Scientist: The target is a PA2169 family four-helix-bundle protein from Simiduia: MNADNVNNIIKVLNSGKDFYQHAIDKVDNSGLVMVFRSMVDARNNALIKLQPFAQMTDGEREAGDSWVVKAREAYADLRAALSKDPDHTYIEQLEEVEDKTLVELKTALNKTSEPLYAAVLKEVHSDIKLCHDRMLNLQKITA

The starting binder is a nanobody, numbered sequentially: DVQLQASGGGSVQAGGSLRLSCVASQNISRFYLMGWYRQVPGSQRERVALIADRLTSYAGSVEGRFTISRDNAKNSIYLQMNNLKPEDSAVYYCRAADFRSYWGQGTQVTVSS

Predicted complex (target, then binder):
């Protein structure tokens, strides 16, 4: 089984999940907390589907934070401390993480010739697209 | 820990059928991806069939002849092998994955011409 780019997707999913949890601890709005928790759940569901492909391939499995997402998390904290609307700052940065996640999923879809992996990637991409669109809308309405 | 017990191998004439079973020691709903692999002496294990939820994939050499299925209530996956050929002779292994990967013990399939 060749599951190209799956390790990069897993890294972004895990790091994004950690960033949502970090943002839950920082924002003051309980409605935002509920939204962010639903995003954590969506990433857990994606990991359940994709992690087995990393395990069934011949490549090394990577399970850890993306340094790019970690840098974005630290940047969000700094900007929130200087902002009139810290909650919006976290929404903005998390939407960027959703963009990154979609890019990694699309990269894998473009590279793979494995039909089962492609079918699962399409399903995960659809689920994350809903997360992306919700965060994009949230960013717009809180702007 | 997880144990996978494969069974149903045996000897059969070309054109015959066999059904392999793999029973898990734990609830298989935890494993999103399961499958069957096979190995002939001197070769690497090759993928035969995979199942993820209702999605399936087959090696080209077995497509149309083999069917993988999953029964969560019986904690099992199956491989129905029809129109068997001598080149299907191998040790067959089941495999399951979540955050780790688990192999069953092999079951021998021998197809005589």
């Amino acid at each position: 089984m060749n599951a190209d780019n799956v390790n990069n997707i897993i890294k972004v999913l895990n790091s994004g999940k950690d960033f949502y949890q970090h943002a839950i601890d920082k924002v003051d709005n309980s409605g935002l907390v509920m939204v962010f928790r639903s995003m954590v759940d969506a990433r857990n569901n994606a990991l359940i589907k994709l992690q087995p492909f990393a395990q069934m391939t011949d490549g090394e499995r990577e399970a850890g934070d993306s340094w790019v997402v970690k840098a974005r998390e630290a940047y969000a904290d700094l900007r929130a401390a200087l902002s009139k609307d810290p909650d919006h700052t976290y929404i903005e940065q998390l939407e960027e993480v959703e963009d990154k996640t979609l890019v990694e999923l699309k990269t894998a879809l473009n590279k793979t010739s494995e039909p089962l992996y492609a079918a699962v990637l399409k399903e995960v991409h659809s689920d994350i697209k809903l997360c992306h669109d919700r965060m994009l809308n949230l960013q717009k309405i809180t702007a | 820990d997880v144990q996978l017990q494969a069974s149903g191998g045996g000897s059969v004439q070309a054109g015959g059928s066999l059904r392999l079973s793999c029973v898990a020691s734990q609830n298989i709903s935890r494993f999103y991806l399961m499958g069957w692999y096979r190995q002939v002496p001197g070769s690497q294990r090759e993928r035969v069939a995979l199942i993820a939820d209702r999605l399936t994939s087959y090696a080209g050499s077995v497509e149309g002849r083999f069917t993988i299925s999953r029964d969560n209530a019986k904690n099992s996956i199956y491989l129905q092998m029809n129109n068997l050929k001598p080149e299907d002779s191998a040790v067959y292994y089941c495999r399951a994955a979540d955050f780790r990967s688990y192999w069953g013990q092999g079951t021998q399939v021998t197809v005589s011409s």

Colleague: Every structure and outcome we discuss is computed rather than measured.

Scientist: The binder's Asp98, in CDR3, only grazes target Gln51, Pro52 and Gln55. How would you characterise the impact of arginine in its place on the bound state?

Colleague: It is predicted to be greatly destabilised, so the starting design remains our template. No reliable pose emerges. The added bulk or reversed charge may be responsible.

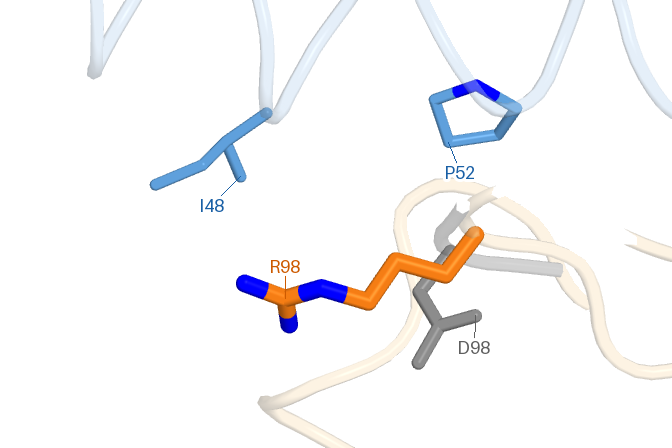
Arginine (orange) in place of binder Asp98 (gray), overlaid on the template's pose, with target Ile48 and Pro52 (blue). Here and below, any dashes link polar atoms that lie close in one sampled model; the text counts only contacts that most of the models share.

Scientist: Binder Arg95, also in CDR3, hydrogen-bonds to the target's Gln55 backbone and rests against Met56. Should I expect glycine in its place to boost binding?

Colleague: No, expect a steep decline. The binder cannot be placed with confidence, probably because glycine has no side chain to supply either contact.

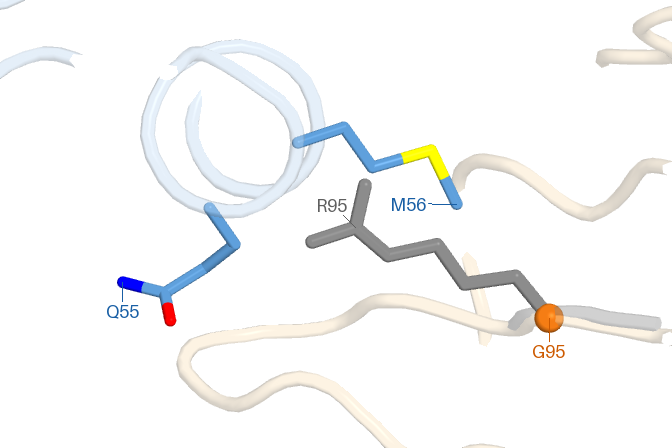
Glycine in place of binder Arg95, overlaid on the template's pose, with target Gln55 and Met56.

Scientist: Its neighbour Ala96 just brushes target Met56. Does glutamate in place of Ala96 leave binding intact?

Colleague: No, it severely impairs predicted binding, and the pose becomes uncertain. A longer, charged side chain may fit poorly beside the nonpolar methionine.

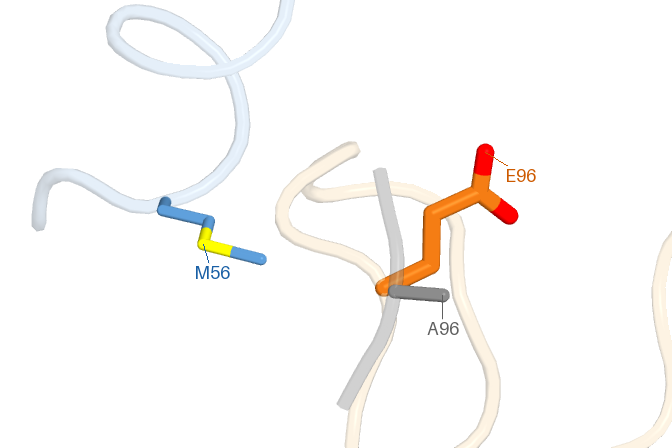
Glutamate in place of binder Ala96, overlaid on the template's pose, with target Met56.

Scientist: In CDR1, Leu33 nestles against target Pro52, Phe53 and Met56. How does tyrosine in its place affect the bound state?

Colleague: The modelled complex is strongly destabilised, with no trustworthy pose. That hydrophobic patch probably suits leucine better than a larger ring with a polar tip.

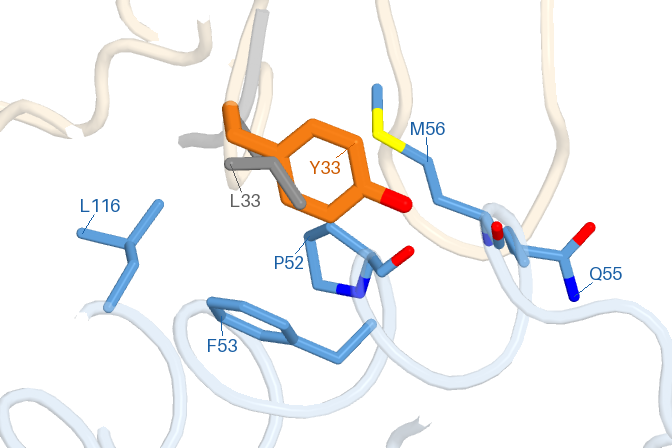
Tyrosine in place of binder Leu33, overlaid on the template's pose, with target Pro52, Phe53, Gln55, Met56 and Leu116.

Scientist: Arg100 in CDR3 hardly reaches target Gln55. Should I expect a boost from glycine in place of Arg100?

Colleague: Yes, a boost is predicted, and this variant becomes the template. Glycine also hardly reaches Gln55, so the contacts don't explain the gain. Perhaps the loop settles more easily without a side chain here.

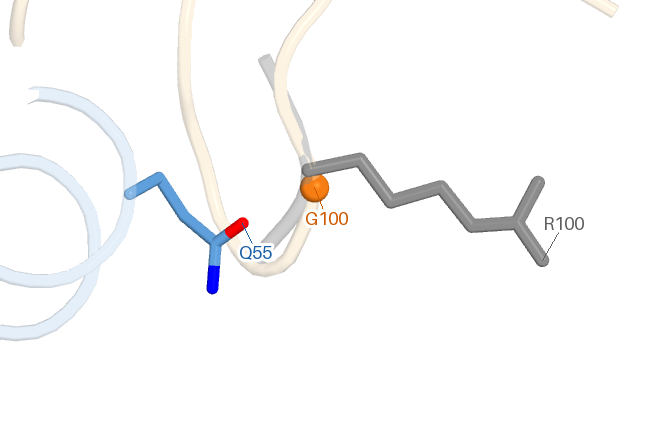
Glycine in place of binder Arg100, with target Gln55.

Scientist: In this template, binder Phe99 lies against target Leu47 and Gln51, and its backbone hydrogen-bonds to Gln55. Does valine in its place leave binding intact?

Colleague: No, it impairs computed binding. Valine keeps the backbone bond and the Gln51 contact but loses Leu47, which suggests that the ring's greater reach and surface are useful.

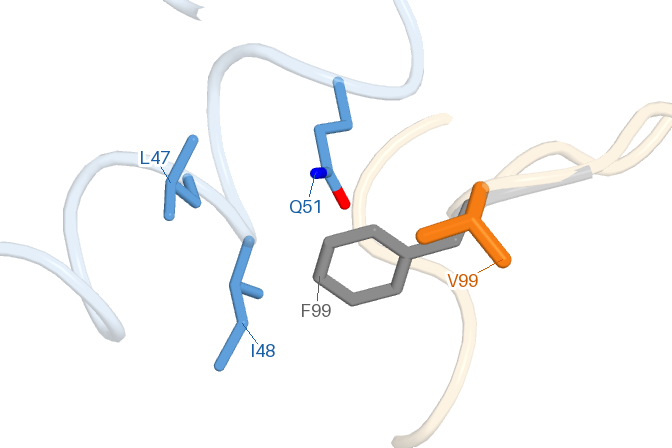
Valine in place of binder Phe99, with target Leu47, Ile48 and Gln51.

Scientist: Back to binder Gly100, which skims target Gln55. What does aspartate in its place do to the bound state?

Colleague: It is predicted to destabilise it sharply. No dependable pose remains to inspect. Losing glycine's backbone freedom may strain the loop, and the negative charge could add to the cost.

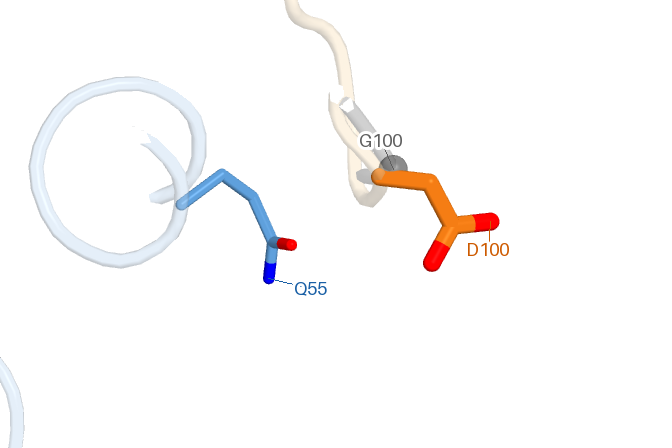
Aspartate in place of binder Gly100, overlaid on the template's pose, with target Gln55.

Scientist: Thr56 in CDR2 makes glancing contact with target Leu116. Should phenylalanine in place of Thr56 boost binding?

Colleague: No, expect a decline. The ring still only grazes Leu116, so it seems to add bulk without useful packing. Binder Arg95 gains a hydrogen bond to the target's Met56 backbone, and the contacts offer no clear cause for the loss.

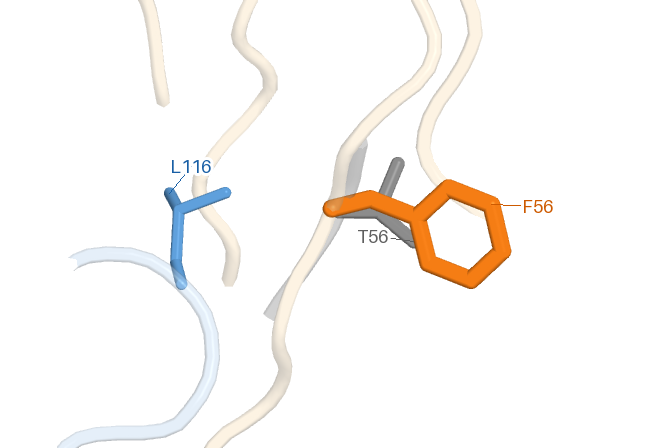
Phenylalanine in place of binder Thr56, with target Leu116.

Scientist: Met34 in CDR1 scarcely meets target Met56. Is binding intact with valine in place of Met34?

Colleague: No, it is predicted to weaken. The marginal contact is unchanged, so the cause may lie within the nanobody, where a shorter, branched residue could support the loop differently.

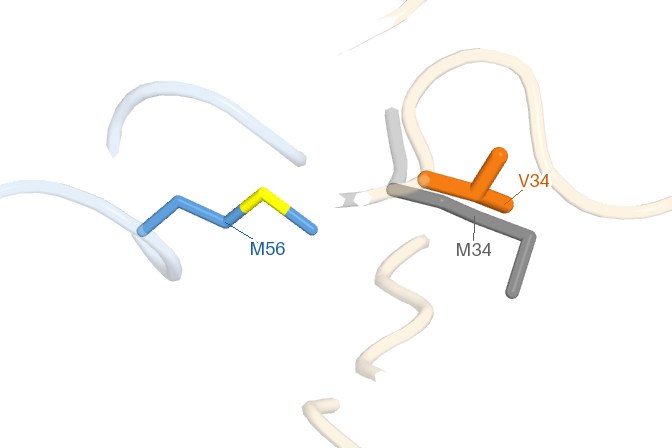
Valine in place of binder Met34, with target Met56.

Scientist: Ser101 in CDR3 lightly touches target Gln55. How would you characterise the impact of asparagine in its place?

Colleague: The computed bound state is heavily destabilised. There is no convincing pose, and serine's faint contact doesn't account for so large an effect.

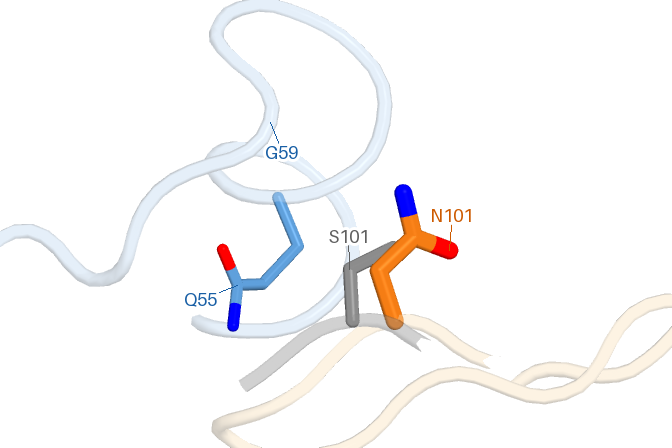
Asparagine in place of binder Ser101, overlaid on the template's pose, with target Gln55 and Gly59.

Scientist: Return to binder Leu33, seated on target Pro52, Phe53 and Met56. Should I expect valine in its place to boost binding?

Colleague: No, a decline is predicted. Valine touches the same residues, and the binder's framework Arg47 gains a salt bridge to target Glu114, but the shorter side chain probably fills the patch less well. Together with the tyrosine variant, this points to a preference for leucine's size and shape.

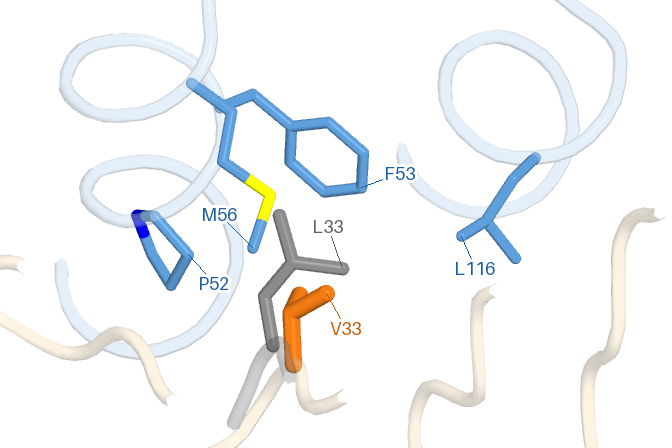
Valine in place of binder Leu33, with target Pro52, Phe53, Met56 and Leu116.

Scientist: Does asparagine in place of binder Gly100, at the fringe of target Gln55, leave binding intact?

Colleague: No, it impairs modelled binding, though less than aspartate does. Contact with Gln55 stays minimal. Glycine outperforms positive, negative and neutral side chains here, so its flexibility or small size is the likely advantage.

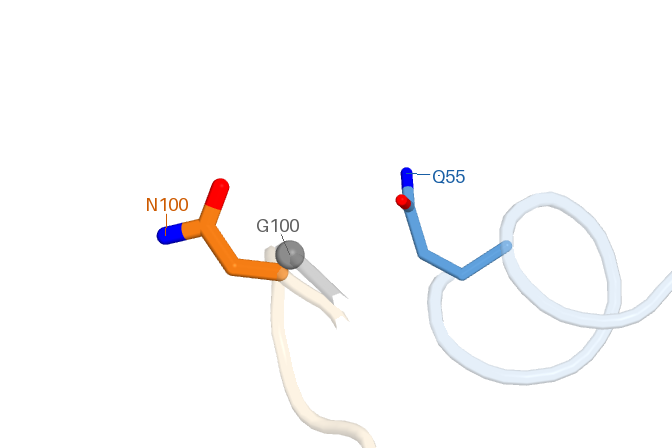
Asparagine in place of binder Gly100, with target Gln55.

Scientist: Binder Asp98 still just brushes target Gln51, Pro52 and Gln55. How does the bound state respond to glycine in its place?

Colleague: It is destabilised in the prediction. The same light contacts persist, and binder Arg47 picks up a salt bridge with target Glu114, neither of which explains the loss. Since arginine and glycine both do worse, aspartate may help shape CDR3.

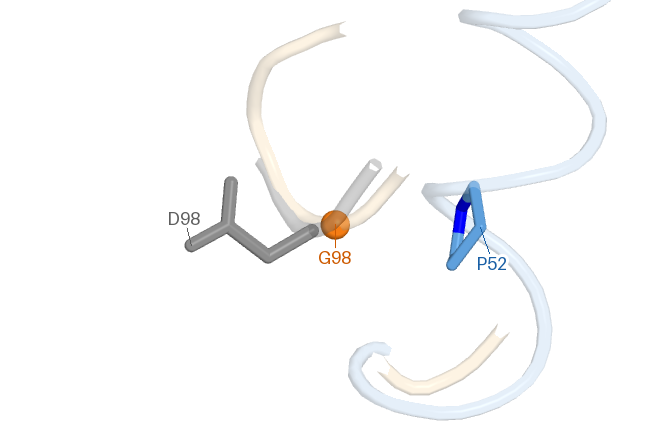
Glycine in place of binder Asp98, with target Pro52.

Scientist: Leu55 in CDR2 sits against target Leu116 and Ala119. Should I expect phenylalanine in place of Leu55 to boost binding?

Colleague: Yes, expect a boost, and this mutation joins Gly100 in the template. The ring keeps both contacts and also reaches target Val120. Binder Arg54 gains a salt bridge to target Glu123, while binder Ser57 loses its packing against Leu116. Fuller coverage of this hydrophobic helix face probably helps, as may the new charge pair.

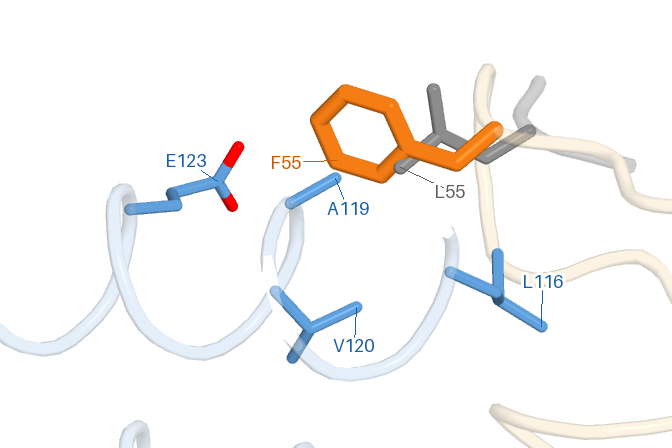
Phenylalanine in place of binder Leu55, with target Leu116, Ala119, Val120 and Glu123.

Scientist: Tyr32 in CDR1 now leans on target Lys49, Phe53 and Val120. Does arginine in its place leave binding intact?

Colleague: No, predicted binding is badly impaired, and the binder has no well-defined placement. Arginine probably cannot reproduce the ring's packing, and it could bring positive charge close to Lys49.

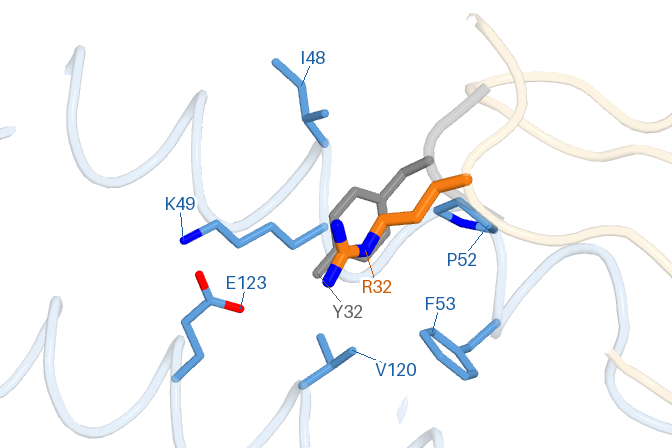
Arginine in place of binder Tyr32, overlaid on the template's pose, with target Ile48, Lys49, Pro52, Phe53, Val120 and Glu123.

Scientist: Which design comes out best overall?

Colleague: The one with glycine in place of Arg100 and phenylalanine in place of Leu55. It is predicted to be far better than the start, with a confidently modelled interface: DVQLQASGGGSVQAGGSLRLSCVASQNISRFYLMGWYRQVPGSQRERVALIADRFTSYAGSVEGRFTISRDNAKNSIYLQMNNLKPEDSAVYYCRAADFGSYWGQGTQVTVSS

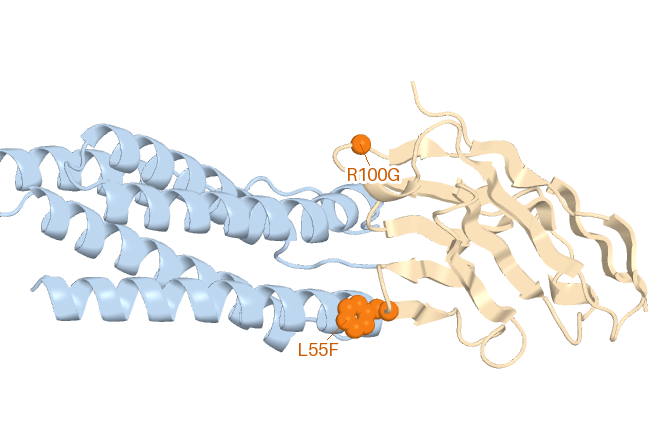
The whole final complex, with the target pale blue, the binder pale orange, and the mutated binder positions 55 and 100 as orange spheres.

Scientist: So what does this target want from a binder?

Colleague: The predictions favour close hydrophobic packing across two helical stretches. On one, target Pro52, Phe53 and Met56 take a leucine at binder position 33, with binder Ala97 alongside. On the other, target Leu116, Ala119 and Val120 prefer phenylalanine to leucine at binder position 55, and binder Leu50 also covers Leu116. Aromatic rings are favoured at binder position 32, which spans both stretches, and at 99, against target Gln51.

Polar contacts complete the modelled interface. The binder's Arg95 bonds to the backbone of target Gln55, its Phe99 backbone bonds to the same residue, and its Arg54 pairs with target Glu123, although binder Asp53 puts a like charge near that glutamate.

In the binder, the predictions also favour glycine at 100 and keeping Met34, Thr56, Ala96, Asp98 and Ser101, even though these hardly touch the target. They argue against trimming Arg95 or Phe99, making Leu33 larger or smaller, and introducing arginine at 32 or 98 or an acidic side chain at 96 or 100.